Student: What surface does this antibody Fv cover on its target, a plasmid stabilization protein from unclassified Chloroflexota?

Target: MARAIRYHEQFRQDLDERVRWLARDRSPEQSESLQRELRAFIKRVTAFPGLGEEVEKIDTISYRVRLLGEPLPYLVWYSYDEADADGAVSLLMLLHEAQDRARFDPHRFDDE

Starting Fv: VH: EVQLQQSGAEIVRSGASVKLSCAASGFTIDTVSMHWVKQRPEQGLEWIGWIYAYDGRSAYAPKFQGKATMTADTSSNTAYLQLSRLTSEDTAVYFCNGYRLDYDLKRTDYWGQGTTLTVSS VL: DVLMTQTPLSLPVSLGDQASISCRSSQSFKKWQAKFGLEWYLQKPGQSPKLLIYKLSSRYSGVPDRFSGSGSGTDFTLKISRVEAEDLGVYYCFQSVSIPYTFGGGTKLEIK

In silico complex, binder last:
């Protein structure tokens, strides 16, 4: 059974910024492609949350990263509880692959 | 075959500007971030910045802001580095470097052959 | 700026020796930062740099298994288990954790 999805506020802000910027400053097609690839990624990661590369683990919570889709230059940072098979997959950040690594800190997502 | 072919050696007078090119074949430049690296004679490597043609984003080392301008032209599949107000400190070899990750976060690394720039007084 | 300090500056070896090159960062890297942002390059005379190790310890395609990368925090190491003639040149560590990205000063591996 596929897990539910949760969107962290940071991810919502990242996505909104990228969608709006692409549509304004590049093309509507690139903006639509990002949204389409995100939808496809969500389908895969909710079925197989271990899909991404684990970058940190705090207790039973695995923090992972995966490239959204080719040719898109975006990494999705997400987490899930390995001890809770019914737990949600939380989307945490959407980062540009070339520069945004310094922004990620899994401890800022330790809500609750 | 994948290749980054850089423009030929340049000798340019102090105070002038120059535009170096890095032409890609075997892949499209909107699939990589294009980095530029400077190497002065008998010195190490120095990162200038990156440009990503897909979404137009770029970043520069603070030292090169105002000195260097990176651009990319997807129709000619070519990246460019423009250097302004040249001084003897700009005499160096300049490399372009294509960076990419695949789905499994495996690295692709493409290098141009380097362009030698000599700034004369 | 993150400074990357390499030692030694020059490393004379006999063929078949083990070689070890150290790189120290001026700021401590978190585990995932090092994992994505720590790389090693080899540059031979008259050539462009070539990637050897990325993601801290992953060998690039075609790199022999005698090369290994490791480290954490501020201390990173490249080891060559048995030096061959084709390994001679200048080695650079590189961080892409924080802008500006920086190279170490280089280590020249040369024959005694």
């Amino acid at each position: 059974m596929a897990r539910a999805i949760r969107y962290h506020e940071q991810f919502r802000q990242d996505l909104d910024e990228r969608v709006r910027w692409l549509a304004r400053d590049r093309s509507p097609e690139q903006s639509e492609s990002l949204q389409r690839e995100l939808r496809a990624f969500i389908k895969r990661v909710t079925a197989f949350p271990g899909l991404g590369e684990e970058v940190e683990k705090i207790d039973t919570i695995s923090y992972r990263v995966r490239l959204l889709g080719e040719p898109l230059p975006y990494l999705v940072w997400y987490s899930y509880d390995e001890a809770d098979a019914d737990g949600a997959v939380s989307l945490l950040m959407l980062l540009h692959e070339a520069q945004d690594r310094a922004r990620f800190d899994p401890h800022r997502f330790d809500d609750e | 075959e994948v290749q980054l072919q850089q423009s030929g050696a340049e000798i340019v007078r102090s105070g002038a500007s120059v535009k170096l090119s890095c032409a890609a074949s075997g892949f499209t430049i909107d699939t990589v971030s294009m980095h530029w690296v400077k190497q002065r004679p008998e010195q190490g490597l120095e990162w200038i910045g990156w440009i990503y043609a897909y979404d137009g984003r770029s970043a520069y080392a603070p030292k090169f802001q105002g000195k260097a301008t990176m651009t990319a032209d997807t129709s000619s599949n070519t990246a460019y580095l423009q250097l302004s107000r040249l001084t003897s400190e700009d005499t160096a070899v300049y490399f372009c470097n294509g960076y990419r990750l695949d789905y499994d976060l495996k690295r692709t690394d493409y290098w141009g052959q380097g362009t030698t720039l000599t700034v004369s007084s | 700026d993150v400074l990357m300090t390499q030692t030694p500056l020059s490393l004379p070896v006999s063929l078949g020796d083990q070689a070890s090159i150290s790189c120290r960062s001026s700021q401590s890297f978190k585990k995932w930062q090092a994992k994505f942002g720590l790389e090693w390059y080899l540059q031979k005379p008259g050539q462009s740099p070539k990637l050897l190790i990325y993601k801290l310890s992953s060998r690039y395609s075609g790199v022999p298994d005698r090369f290994s990368g490791s480290g954490s925090g501020t201390d990173f190491t490249l080891k060559i288990s048995r030096v061959e003639a084709e390994d001679l040149g200048v080695y650079y560590c590189f961080q892409s954790v924080s802008i500006p990205y920086t190279f170490g000063g280089g280590t020249k591996l040369e024959i005694k």

Tutor: The heavy chain covers the target's Gly69 to Pro73 loop and His96; the light chain covers a strand bearing Glu53 and Val55, and the stretch from Ala98 to Pro106. Numbering is sequential along each chain, and residues not marked heavy or light are the target's. Every structure and change in binding here is computed, with no measurement to confirm it.

Student: What does light W32L + light F36I do?

Tutor: It is predicted to destabilize the complex greatly. Light Trp32 lies against Val55, Phe104 and Pro106, and light Phe36 against Val55, Val65, Trp77 and Arg101. The mutant cannot be placed reliably; perhaps the smaller side chains underfill this largely hydrophobic patch.

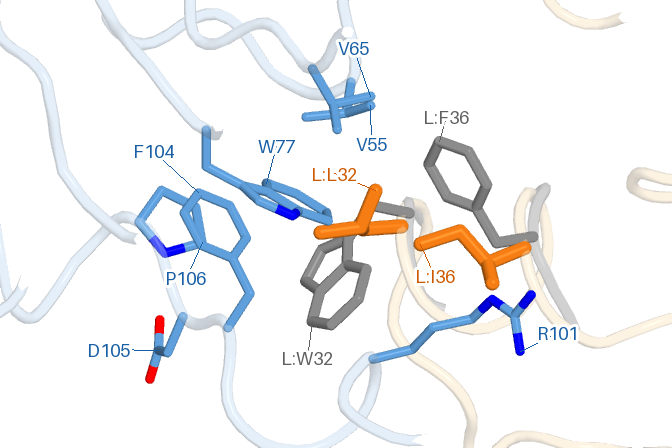
Light W32L + light F36I overlaid on the earlier pose near Val55, Trp77 and Phe104, with old side chains gray, new ones orange and target residues blue. Only one of the repeated predictions is pictured each time, with dashes for its possible hydrogen bonds; only those that persist from model to model count as bonds in the text.

Student: And heavy R100G + heavy Y103H?

Tutor: Predicted binding is far weaker. Heavy Arg100 forms a salt bridge with Glu70, while heavy Tyr103 rests on Gly69 and Glu70 and hydrogen-bonds to the latter's backbone. Glycine cannot keep that bridge, but with no trustworthy model of the mutant, the cause is uncertain.

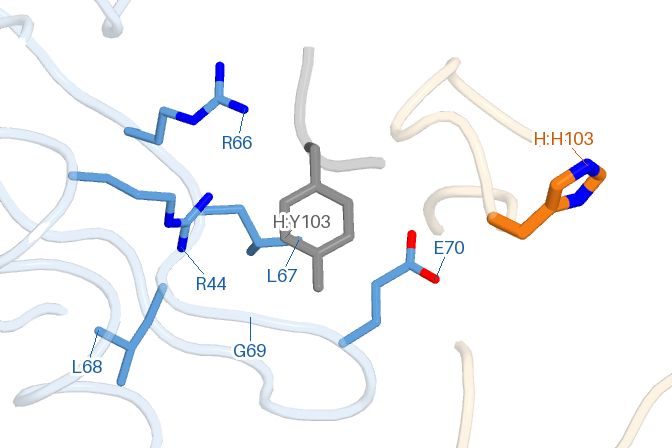
Heavy Y103H overlaid on the earlier pose near Gly69 and Glu70.

Student: What about heavy R57M + heavy Y103R?

Tutor: Predicted affinity increases, making this the incumbent, the design to beat. Heavy Arg57 sits near the similarly charged Arg18; methionine removes that repulsion and nestles against Arg18, Trp21, His96 and Gln99. Heavy Arg103, although near Arg44, gains a salt bridge to Glu37 and a hydrogen bond to the Leu68 backbone. Either substitution could be responsible.

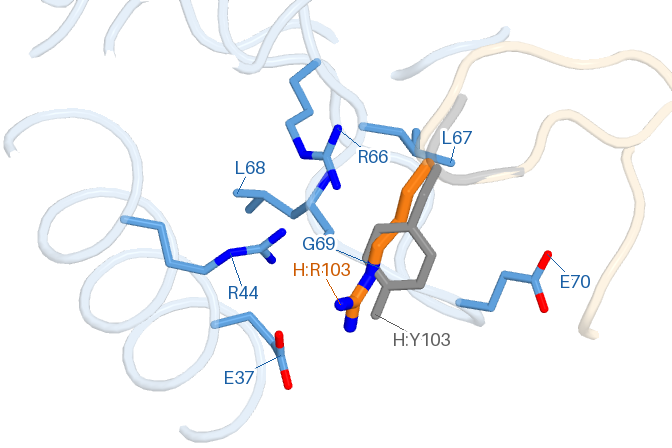
Heavy Y103R with Glu37, Arg44 and Leu68.

Student: How does heavy R103Y + light Y101D compare?

Tutor: The modelled interaction gets weaker. Restoring tyrosine gives up the Glu37 bridge, though it regains the hydrogen bond to Glu70's backbone. Light Tyr101 bonds to the Ala98 backbone, whereas the shorter aspartate finds no lasting partner.

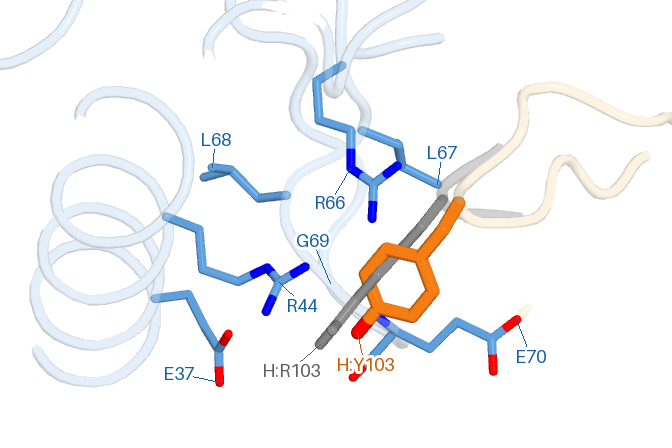
Heavy R103Y with Glu37, Gly69 and Glu70.

Student: Next, heavy R100K + heavy L101W?

Tutor: This is predicted to stabilize the complex, and both substitutions carry forward. In CDR-H3, heavy Arg100 by now only grazes Glu70, and lysine makes no persistent contact. Heavy Trp101, like the leucine, merely brushes Leu67, Glu97 and Arg101. Heavy Tyr52 gains Glu97, but other contacts vanish, leaving the improvement unexplained.

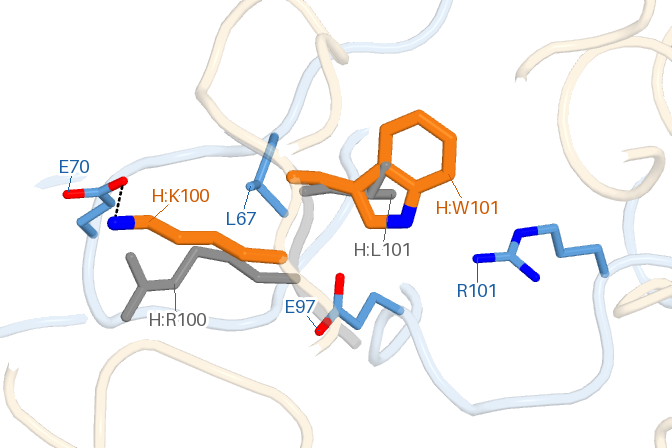
Heavy R100K + heavy L101W near Leu67, Glu70 and Glu97.

Student: Heavy I29V + light Y101F?

Tutor: Predicted binding is stronger, so this becomes the incumbent. Heavy position 29 stays off the target. Light Tyr101 now scarcely reaches Ala98, while phenylalanine settles against Asp100, suggesting that the hydroxyl is dispensable. Heavy Tyr99 also recovers its hydrogen bond to Arg101.

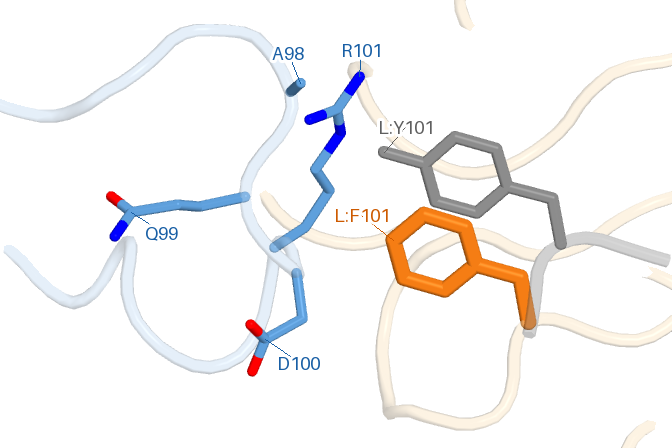
Light Y101F beside Ala98 and Asp100.

Student: What happens with heavy Y99D + light W32Y?

Tutor: Predicted affinity decreases sharply. Heavy Asp99 loses tyrosine's hydrogen bond to Arg101 and just skims the acidic Glu97. Light Tyr32 keeps much of tryptophan's footprint, including the bond to Phe104's backbone, but misses Glu56 and Asp105. Both losses may matter.

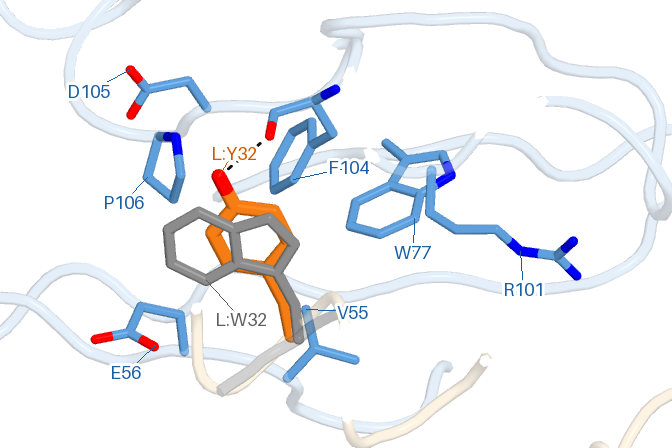
Light W32Y with Glu56, Phe104 and Asp105.

Student: And heavy M57A + light F36Q?

Tutor: The modelled interaction gets much weaker. Heavy Ala57 is too short to reproduce methionine's packing against Arg18 and His96. Light Gln36 hydrogen-bonds to Arg101 but abandons phenylalanine's contacts with Val55 and Phe104, probably a poor exchange on a greasy surface.

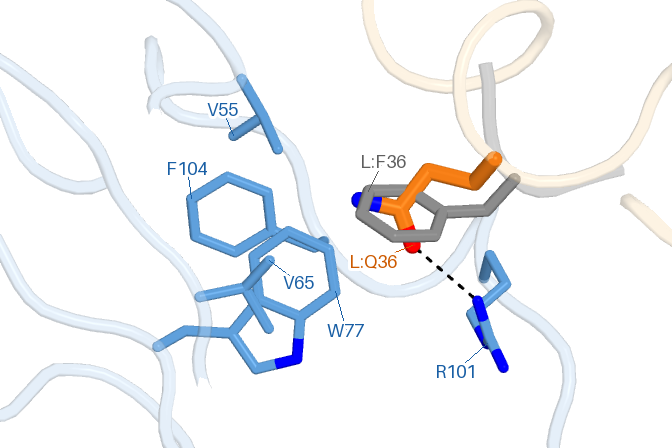
Light F36Q with Val55, Arg101 and Phe104.

Student: How about heavy M57Y + heavy D102E?

Tutor: The pair is predicted to destabilize the complex severely. Heavy Tyr57 keeps His96 and reaches Gln99 but leaves Arg18. Heavy Asp102 hardly meets the target, whereas the longer glutamate brings its charge close to Glu70, plausibly causing repulsion.

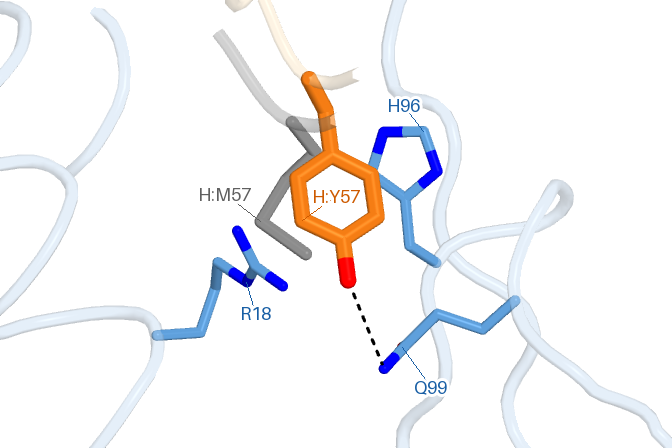
Heavy M57Y with Arg18, His96 and Gln99.

Student: Heavy Y54Q + light W32K?

Tutor: Predicted binding is much weaker. Heavy Tyr54, in CDR-H2, lies across Gln30, Pro71, Leu72 and Pro73; glutamine retains only a backbone hydrogen bond to Arg26. Light Lys32 holds Val55, Phe104 and Pro106 but loses Glu56, Trp77 and Asp105. Flexible polar side chains seem poor replacements for these broad rings.

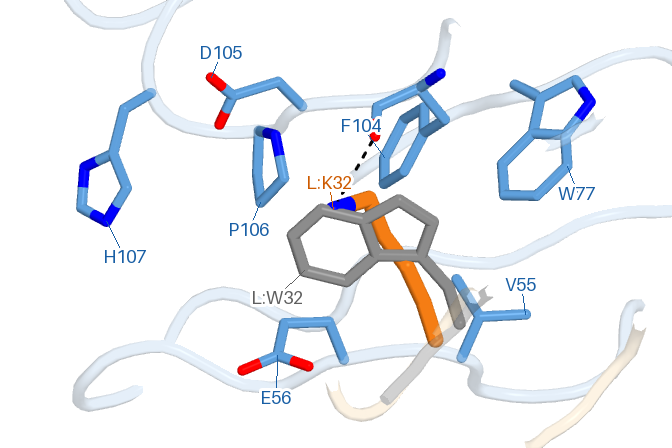
Light W32K with Val55, Trp77 and Phe104.

Student: What about heavy S33T + heavy W101L + light F36M + light S58D?

Tutor: Predicted affinity increases, and the incumbent takes all four. Heavy Thr33 hydrogen-bonds to Glu97, where serine only brushes Ala98, and heavy Tyr99 switches from Arg101 to Glu97. The restored heavy Leu101 still leans on Glu97, without tryptophan's backbone bond. Light Met36 keeps Val55 and Arg101, trading Phe104 for Val65. Light Asp58 puts a negative charge near Glu53, where serine makes no contact, so it may simply be tolerated. No substitution can be credited alone.

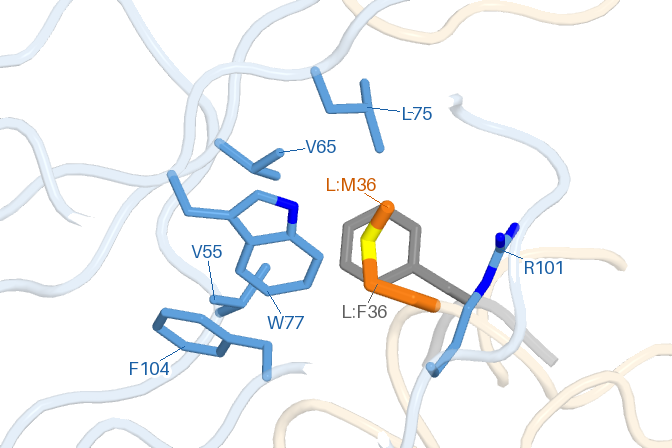
Light F36M with Val55, Val65 and Arg101.

Student: And heavy L105E + light S98N?

Tutor: The modelled interaction gets far weaker. Both original residues touch the target only lightly. Heavy Glu105 adds a salt bridge to Arg66 and a bond to Leu67's backbone, and light Asn98 hydrogen-bonds to Asp100. However, heavy Thr33 loses Glu97 and heavy Tyr54 loses Pro71. The new bonds may not repay those losses or the cost of stripping water from polar groups.

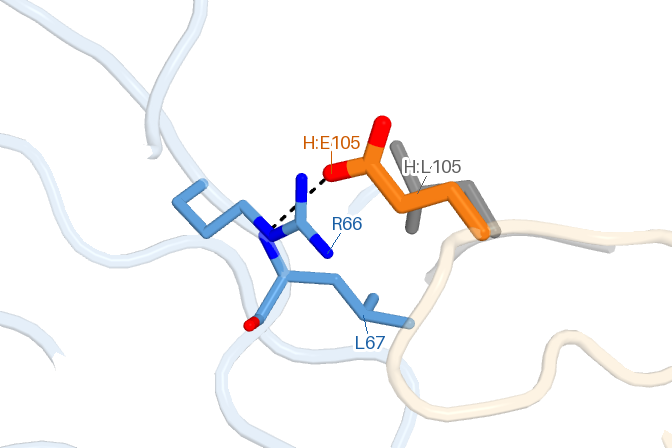
Heavy L105E near Arg66 and Leu67, with the old binder overlaid on the new pose.

Student: Heavy Y54K + light S96K?

Tutor: Predicted binding is weaker. Heavy Lys54 keeps Pro71, Leu72 and the backbone bond to Gln30, but loses tyrosine's packing on Gln30. Light position 96 bonds to Arg101 through its backbone either way, and heavy Asp55 leaves Tyr74. These modest changes only partly explain the result.

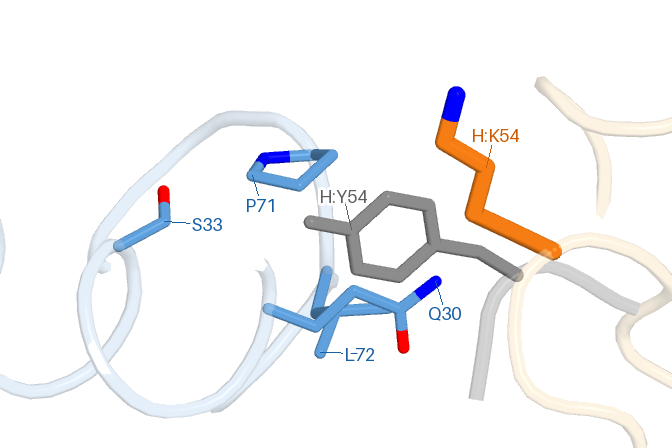
Heavy Y54K with Gln30, Pro71 and Leu72.

Student: What of heavy T31S + heavy Y52W + heavy G56P + light I99R?

Tutor: Predicted affinity decreases. Heavy Ser31 loses threonine's contact with Pro71. Heavy Trp52 adds Leu72 and Tyr74 but lacks tyrosine's hydrogen bond to Pro71's backbone, and heavy Pro56 presses on Arg26, which glycine only skims. Light Arg99 forms a salt bridge with Asp100, where isoleucine simply packs, yet approaches the target's Arg103. Loosening around Pro71 may outweigh the gains.

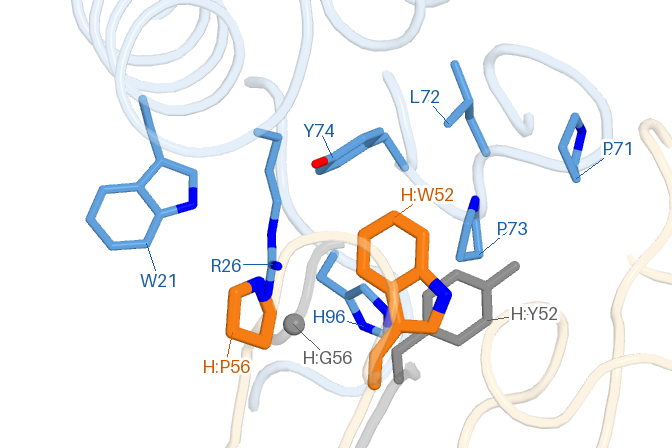
Heavy Y52W + heavy G56P with Arg26, Pro71 and Tyr74.

Student: Which design is best overall?

Tutor: The incumbent, whose predicted binding is far stronger than the starting Fv's, with a confidently modelled interface. It carries heavy I29V + S33T + R57M + R100K + Y103R and light F36M + S58D + Y101F.

Final Fv: VH: EVQLQQSGAEIVRSGASVKLSCAASGFTVDTVTMHWVKQRPEQGLEWIGWIYAYDGMSAYAPKFQGKATMTADTSSNTAYLQLSRLTSEDTAVYFCNGYKLDRDLKRTDYWGQGTTLTVSS VL: DVLMTQTPLSLPVSLGDQASISCRSSQSFKKWQAKMGLEWYLQKPGQSPKLLIYKLSDRYSGVPDRFSGSGSGTDFTLKISRVEAEDLGVYYCFQSVSIPFTFGGGTKLEIK

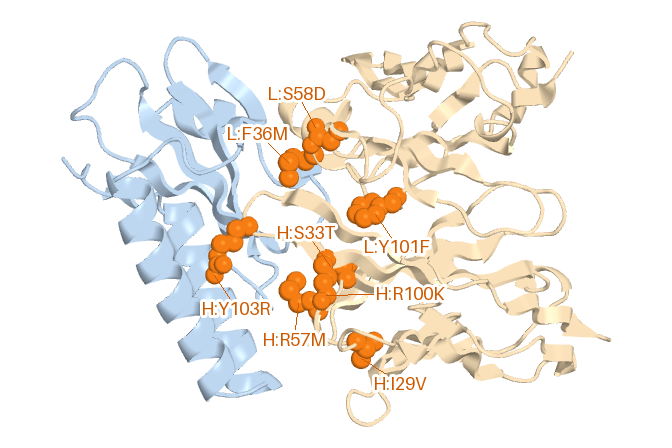
The final complex, target pale blue and binder pale orange, with side chains that differ from the start as orange spheres.

Student: So what does this target want from a binder?

Tutor: Substitutions come in groups, so individual preferences are inferences. On the light chain, the predictions favor tryptophan at 32 and phenylalanine or methionine at 36 over the Val55 patch, with Phe101 against Asp100. Light Lys35 and Lys55 pair with Glu53.

On the heavy chain, they favor Thr31, Tyr52 and Tyr54 around Pro71, and a flexible, uncharged Met57 beside Arg18 and His96. Heavy Thr33 and Tyr99 supply hydrogen bonds to Glu97, heavy Arg103 a positive charge for Glu37, and heavy Asp104 a negative one for Arg66.

They disfavor shrinking light Trp32, replacing heavy Tyr54 or light Phe36 with flexible polar residues, extending an acid toward Glu70, and adding salt bridges at the expense of established contacts.